# A minibinder for an antibiotic biosynthesis monooxygenase

An arginine, long and positively charged, stands on a helix beside a leucine and several alanines, just beyond an acidic loop. This site belongs to the target, an antibiotic biosynthesis monooxygenase from the Cyanobacteriota/Melainabacteria group, and a 94-residue minibinder meets it with two helices. All structures and mutation effects here are inferred from computer predictions, not measured.

Target sequence: MFAVIYNFKVRQGQEQEFELAWCKRTEEIKNTYGGLGSRLHRASDGRWIAYAQWPSRERWVAASKDAGETTEAQLAMRAACESVETLFELDVRKDLLTKHVSE

Starting binder: NSLRSGRFNPRELLRDFLRDMEKRLRRLAEEFRREGLGVSLGELREVANDVMAEYVRDMLRARSREEFRRVVRRANRAFRRAVRELRREQRRAQ

Here is the predicted structure of the unmutated complex.
Amino acid sequence: MFAVIYNFKVRQGQEQEFELAWCKRTEEIKNTYGGLGSRLHRASDGRWIAYAQWPSRERWVAASKDAGETTEAQLAMRAACESVETLFELDVRKDLLTKHVSE
Amino acid sequence: NSLRSGRFNPRELLRDFLRDMEKRLRRLAEEFRREGLGVSLGELREVANDVMAEYVRDMLRARSREEFRRVVRRANRAFRRAVRELRREQRRAQ
């Protein structure tokens, strides 16, 4: 299993637009490119950090190179960001996460 | 939402615009190929996406079809300028 950590530099005042577009785009990535989902975080220093999972690095690279036709969500997410940085490319060695069920 | 014909829906109009842009990019990629310029369809999409990202907020916030079309005309002018610059850069690199 492969994981990627992104830093999204979101434009001031476009945080809601970014979150909506990010959610729609994440579903497209899962449904179209076989992504295993993502979690979006607001760091304590204000950065927007996402963790994304993939079956392999090769699957992630292939999806990045062949993004296909531009979607509304893809464009809206790009418009809400000044930039997007890949911070880390990770091989998952151990996974002991517990799923939280809301009560 | 296409459920009510004639109602103004800027997201639907944006989806239509993106579909038309893809057709335009495919034709442009073939033109570049015929001119011997080394720019792929994927690269043209990135150029288009960078340009269109500057206008998408105004497109989605448009309050009428006319306002939407005005924003589209500005976006198209910016895109044509970007393509001209790209052509110039590619010819200099040859």

Mutations are always in the binder. Each trial is compared with the parent sequence, meaning the best design up to that point.

## Arg78 and the target's other charges

Q: How does R26Q/E46W rate as a change to binding?

A: Harmful, by prediction. In the parent sequence, binder Arg26 forms a salt bridge with target Glu69, and binder Glu46 forms one with target Arg78. Gln26 makes no lasting contact. Trp46 lies against the target's Ala67 and Arg78 and hydrogen-bonds to its Ser64 backbone, while binder Arg45 gains a bridge to target Asp66. These additions apparently cannot repay the lost charge pairs and looser packing around target Glu72.

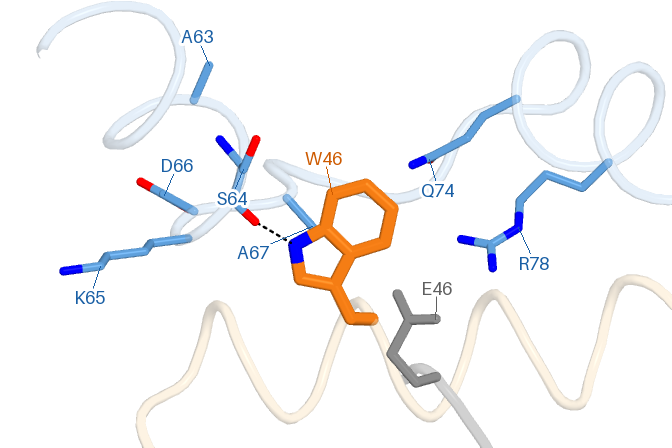
E46W near target Ser64, Ala67 and Arg78, with the old side chain in gray, the new one in orange and target residues in blue. The close-ups each come from a single predicted structure, whose polar contacts are dashed; the text follows the consensus of the predictions, so the two can differ.

Q: Is the E46S/R57A variant a stronger binder than the parent sequence?

A: No, it is predicted to be far weaker. Binder Ser46 keeps only a backbone hydrogen bond to target Arg78 in place of the salt bridge. Binder Arg57 rested on target Gln14, which Ala57 no longer reaches. Both side chains shrink, and either loss could be responsible.

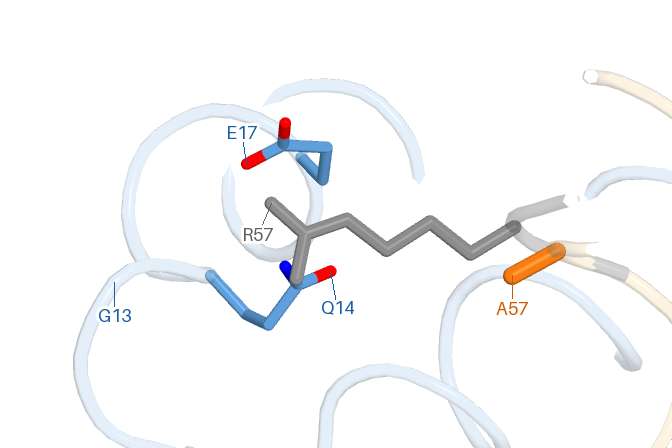
R57A with target Gly13, Gln14 and Glu17.

Q: Does D50S/A53Y improve recognition of the target?

A: No, modelled recognition worsens sharply, and the binder has no reliable placement. Binder Asp50 was another acidic partner for target Arg78, and binder Ala53 sat against target Arg78 and Ala79. Serine removes the charge, while tyrosine may be too bulky for so close an approach.

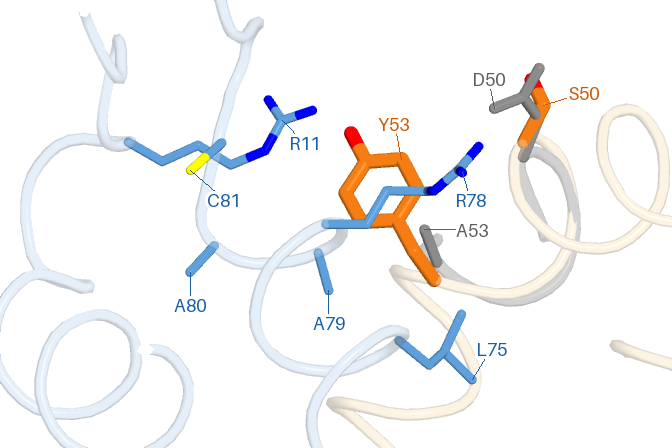
D50S/A53Y laid onto the parent's pose, near target Leu75, Arg78 and Ala79.

Q: How should R11M/E46Q be rated?

A: Very harmful, most likely, as the prediction settles on no clear complex. Binder Arg11 lay along target Glu72 and paired with its charge, though close to the positive target Lys24. Methionine would remove that repulsion but also the attraction. Binder Gln46 keeps glutamate's shape without its charge for target Arg78, so both helices give up a salt bridge.

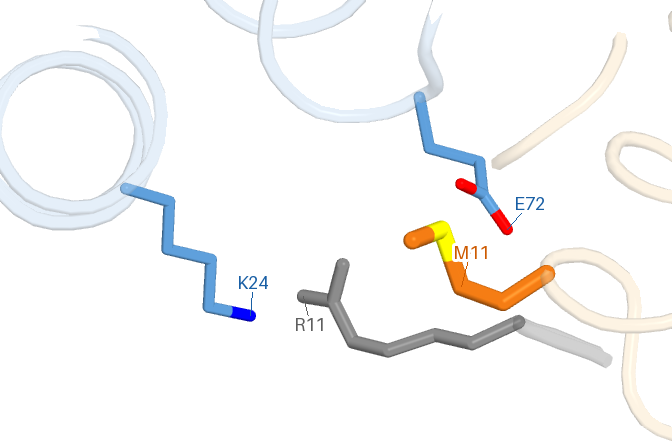
R11M with target Lys24 and Glu72.

Q: Does R26L/D50M bind more strongly than the parent sequence?

A: No, it is expected to bind more weakly. Binder Leu26 loses hold of target Glu69, and binder Met50 only grazes target Arg78. The binder's Arg11 and Leu18 also stop resting on target Glu72. Hydrophobic side chains seem poor replacements opposite these charges.

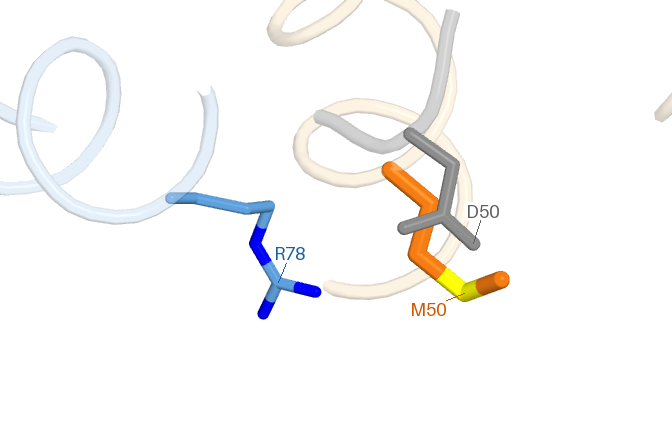
D50M beside target Arg78.

## The acidic loop and the neighboring helices

Q: Does L14F/R45Q give better recognition of the target?

A: No, predicted recognition is much worse. Binder Phe14 keeps leucine's contact with target Glu72 and adds target Leu75. Binder Gln45 trades arginine's contact with target Gly68 for a hydrogen bond to target Thr70. Binder Leu60 reaches target Glu72, but the binder's Arg11 and Leu18 lose their packing there and its Arg15 loses a salt bridge. The larger ring may displace helix 1, or the acidic loop may miss arginine's charge.

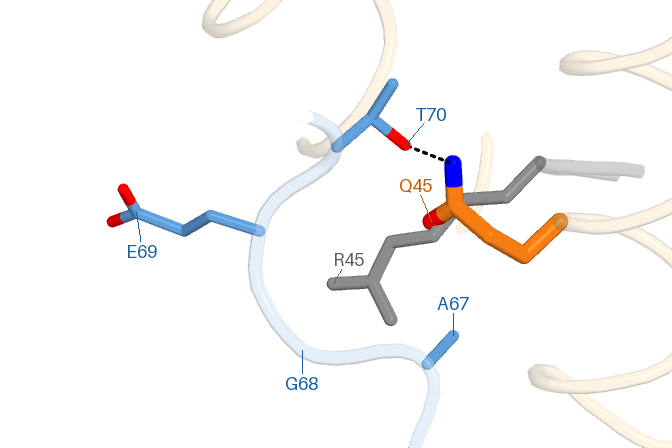
R45Q beside target Gly68, Glu69 and Thr70.

Q: What rating does N49V/R57F earn?

A: Beneficial, according to the prediction. Binder Asn49 touched target Thr70 and Arg78, hydrogen-bonding to the threonine. Val49 gives up that bond, keeps both neighbors and adds target Leu75. Where binder Arg57 rested only on target Gln14, Phe57 also covers the target's Glu17, Ala76, Ala79 and Ala80.

Alanines leave a shallow, nonpolar surface that plausibly suits a flat ring, though the credit cannot be divided between the mutations. Around target Glu72, binder Leu60 gains contact while binder Arg15 and Leu18 lose it. This variant becomes the parent sequence.

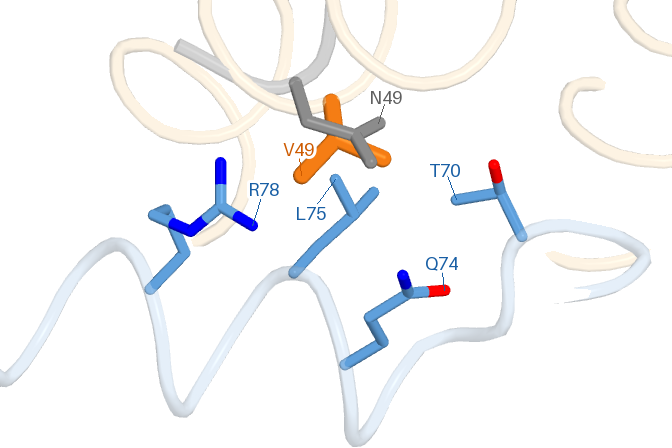
N49V among target Thr70, Gln74, Leu75 and Arg78.

Q: Is L14V/R45L a stronger binder than the new parent sequence?

A: No, it is computed to be far weaker, with no trustworthy bound arrangement. Binder Leu14 leaned on target Glu72, and binder Arg45 lay along target Gly68 and Glu69. Valine has less reach and branches next to the backbone, while leucine at 45 offers the acidic loop neither charge nor hydrogen bonds. Either could unsettle the fit.

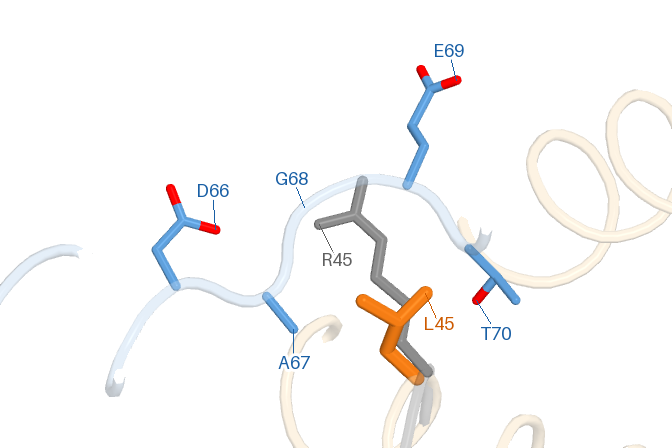
L14V/R45L laid onto the parent's pose, showing position 45 near target Asp66, Gly68 and Glu69.

Q: Does R26K/V56M improve recognition?

A: No, recognition is predicted to worsen. Binder Lys26 preserves the salt bridge to target Glu69, and binder Met56 extends valine's contact with target Leu75 to Ala76 and Ala79. However, binder Leu18 comes away from target Thr71 and Leu75. The longer methionine may gain its contacts at the expense of helix 1.

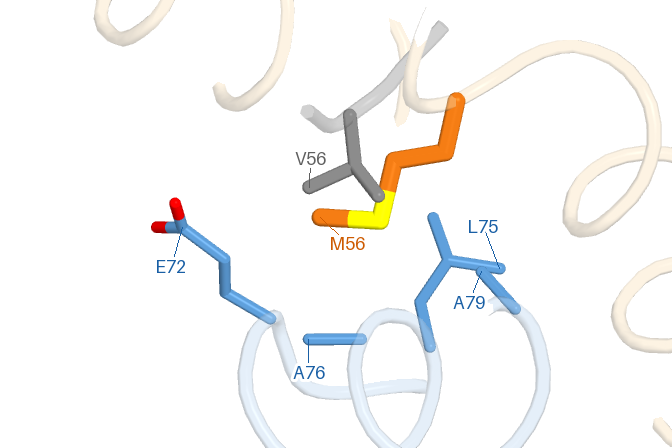
V56M with target Glu72, Leu75, Ala76 and Ala79.

Q: How does E46R/F57L rate?

A: Strongly harmful, in the model. Binder Arg46 replaces an acid paired with target Arg78 by a like charge, and hydrogen-bonds to the target backbone at Ser64 and Lys65 instead. Binder Leu57 retains only target Gln14, leaving the alanine patch that the ring covered. The binder's Arg11 and Leu14 also lose packing against target Glu72. New salt bridges, from binder Arg15 to target Glu72 and binder Glu54 to target Arg11, appear not to compensate.

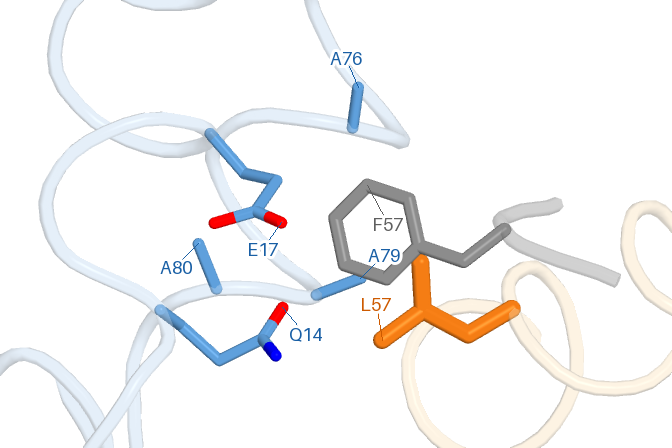
F57L with target Gln14, Glu17, Ala76, Ala79 and Ala80.

## The surface around target Leu75

Q: Is L18F/V56T a tighter binder than the parent sequence?

A: No, it is expected to be much weaker, and its position on the target becomes uncertain. Binder Leu18 fitted against the target's Thr70, Thr71 and Leu75, with binder Val56 touching that same leucine. Phenylalanine may crowd the space, while threonine, though shaped like valine, brings a hydroxyl to a nonpolar contact.

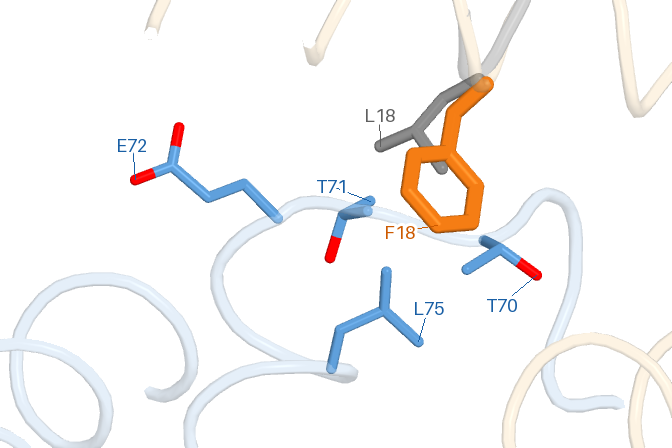
L18F/V56T laid onto the parent's pose, showing position 18 near target Thr70, Thr71 and Leu75.

Q: Does L18I/M52R confer better recognition?

A: No, predicted recognition falls steeply, and no convincing complex emerges. The binder's Leu18 and Met52 both touched target Leu75. Isoleucine changes the branching at 18, and arginine puts a charge against a hydrophobic side chain. Burying that charge is a plausible cost, but isoleucine's share is unknown.

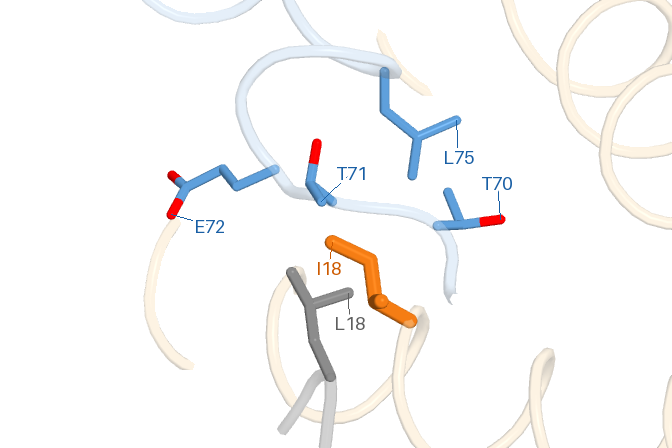
L18I with target Thr70, Thr71, Glu72 and Leu75.

## From the loop to target Glu17

Q: How would D50E/R61D be rated?

A: Harmful, most likely. Binder Glu50 keeps the salt bridge to target Arg78, but binder Glu46 loses its own, perhaps because the longer acid alters how they share the arginine. Binder Arg61 paired with target Glu17, whereas Asp61 carries the same charge as that glutamate and makes no lasting contact. The binder's Arg11 and Leu60 also lose packing against target Glu72.

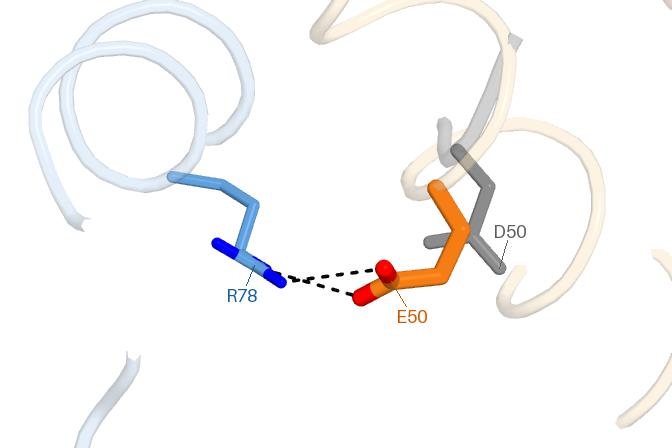
D50E beside target Arg78.

Q: Does E22Y/R45K bind more strongly than the parent sequence?

A: No, the prediction is far weaker binding, without a dependable docking position. Binder Glu22 touched target Glu69 despite their like charges, and binder Arg45 lay along target Gly68 and Glu69. Tyrosine would remove a repulsion and lysine keeps the positive charge, so the contacts do not readily explain the result.

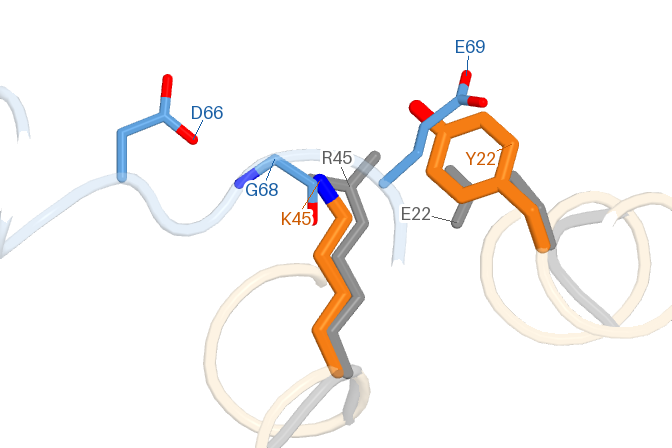
E22Y/R45K laid onto the parent's pose, near target Asp66, Gly68 and Glu69.

Q: Does V56M/R61Y improve recognition of the target?

A: No, computed recognition worsens. Binder Tyr61 exchanges the salt bridge with target Glu17 for a hydrogen bond. Binder Met56 again spreads from target Leu75 to Ala76 and Ala79, and binder Leu18 again leaves target Thr71 and Leu75. Binder Val49 loses that leucine too. The repeated pattern suggests that methionine crowds its neighbors, although it is never tested alone.

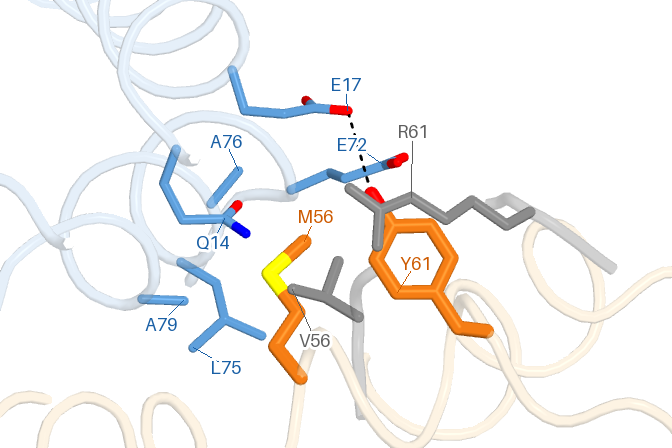
V56M/R61Y with target Glu17, Leu75, Ala76 and Ala79.

Q: How does A48Q/A53S rate as a change to binding?

A: Beneficial, by prediction. Binder Ala48 had no steady partner, whereas Gln48 reaches target Thr70, lying against it and forming a hydrogen bond. Binder Ser53 is small enough to keep alanine's contacts with target Arg78 and Ala79. The new bond is the likelier explanation, since Thr70 lost one with N49V, but serine may also contribute. Both mutations are kept.

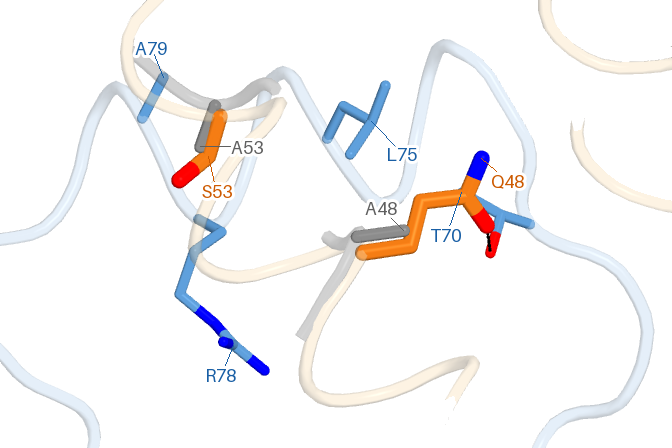
A48Q/A53S with target Thr70, Leu75, Arg78 and Ala79.

## What the target wants

The best design carries A48Q/N49V/A53S/R57F. It has a confidently modelled interface and is predicted to bind far better than the starting binder.

Final binder: NSLRSGRFNPRELLRDFLRDMEKRLRRLAEEFRREGLGVSLGELREVQVDVMSEYVFDMLRARSREEFRRVVRRANRAFRRAVRELRREQRRAQ

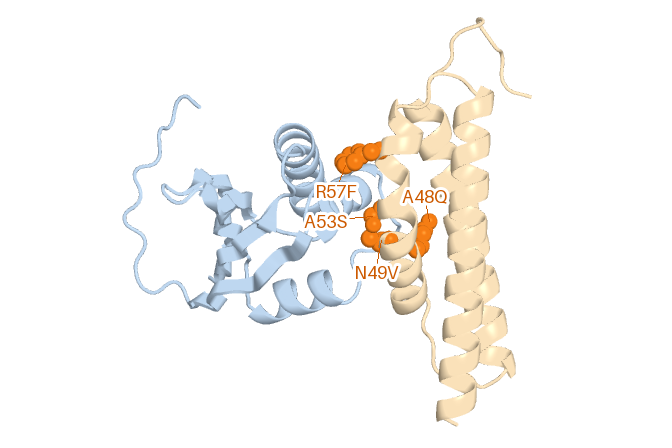
The whole final complex, with the target in pale blue, the binder in pale orange and side chains that differ from the start as orange spheres.

Because the mutations come in pairs, preferences at single positions remain inferences. The predictions favor a closely fitted nonpolar center, with the binder's Leu18, Val49, Met52 and Val56 around target Leu75. They also favor an aromatic ring at binder position 57 over target Ala76, Ala79 and Ala80, a small residue at 53, and glutamine at 48 to hydrogen-bond with target Thr70.

Around that center, they favor complementary charges. Binder Glu46 and Asp50 share target Arg78, while binder arginines at 11, 26, 45 and 61 meet target Glu72, Glu69, Asp66 and Glu17, respectively. The binder's Leu14 and Leu60 rest against target Glu72.

The predictions argue against removing or reversing these charges, adding bulk at binder positions 18, 53 or 56, and placing polar groups against target Leu75. Even conservative swaps appear in variants predicted to be weaker, and so do new contacts that come with the loss of existing ones.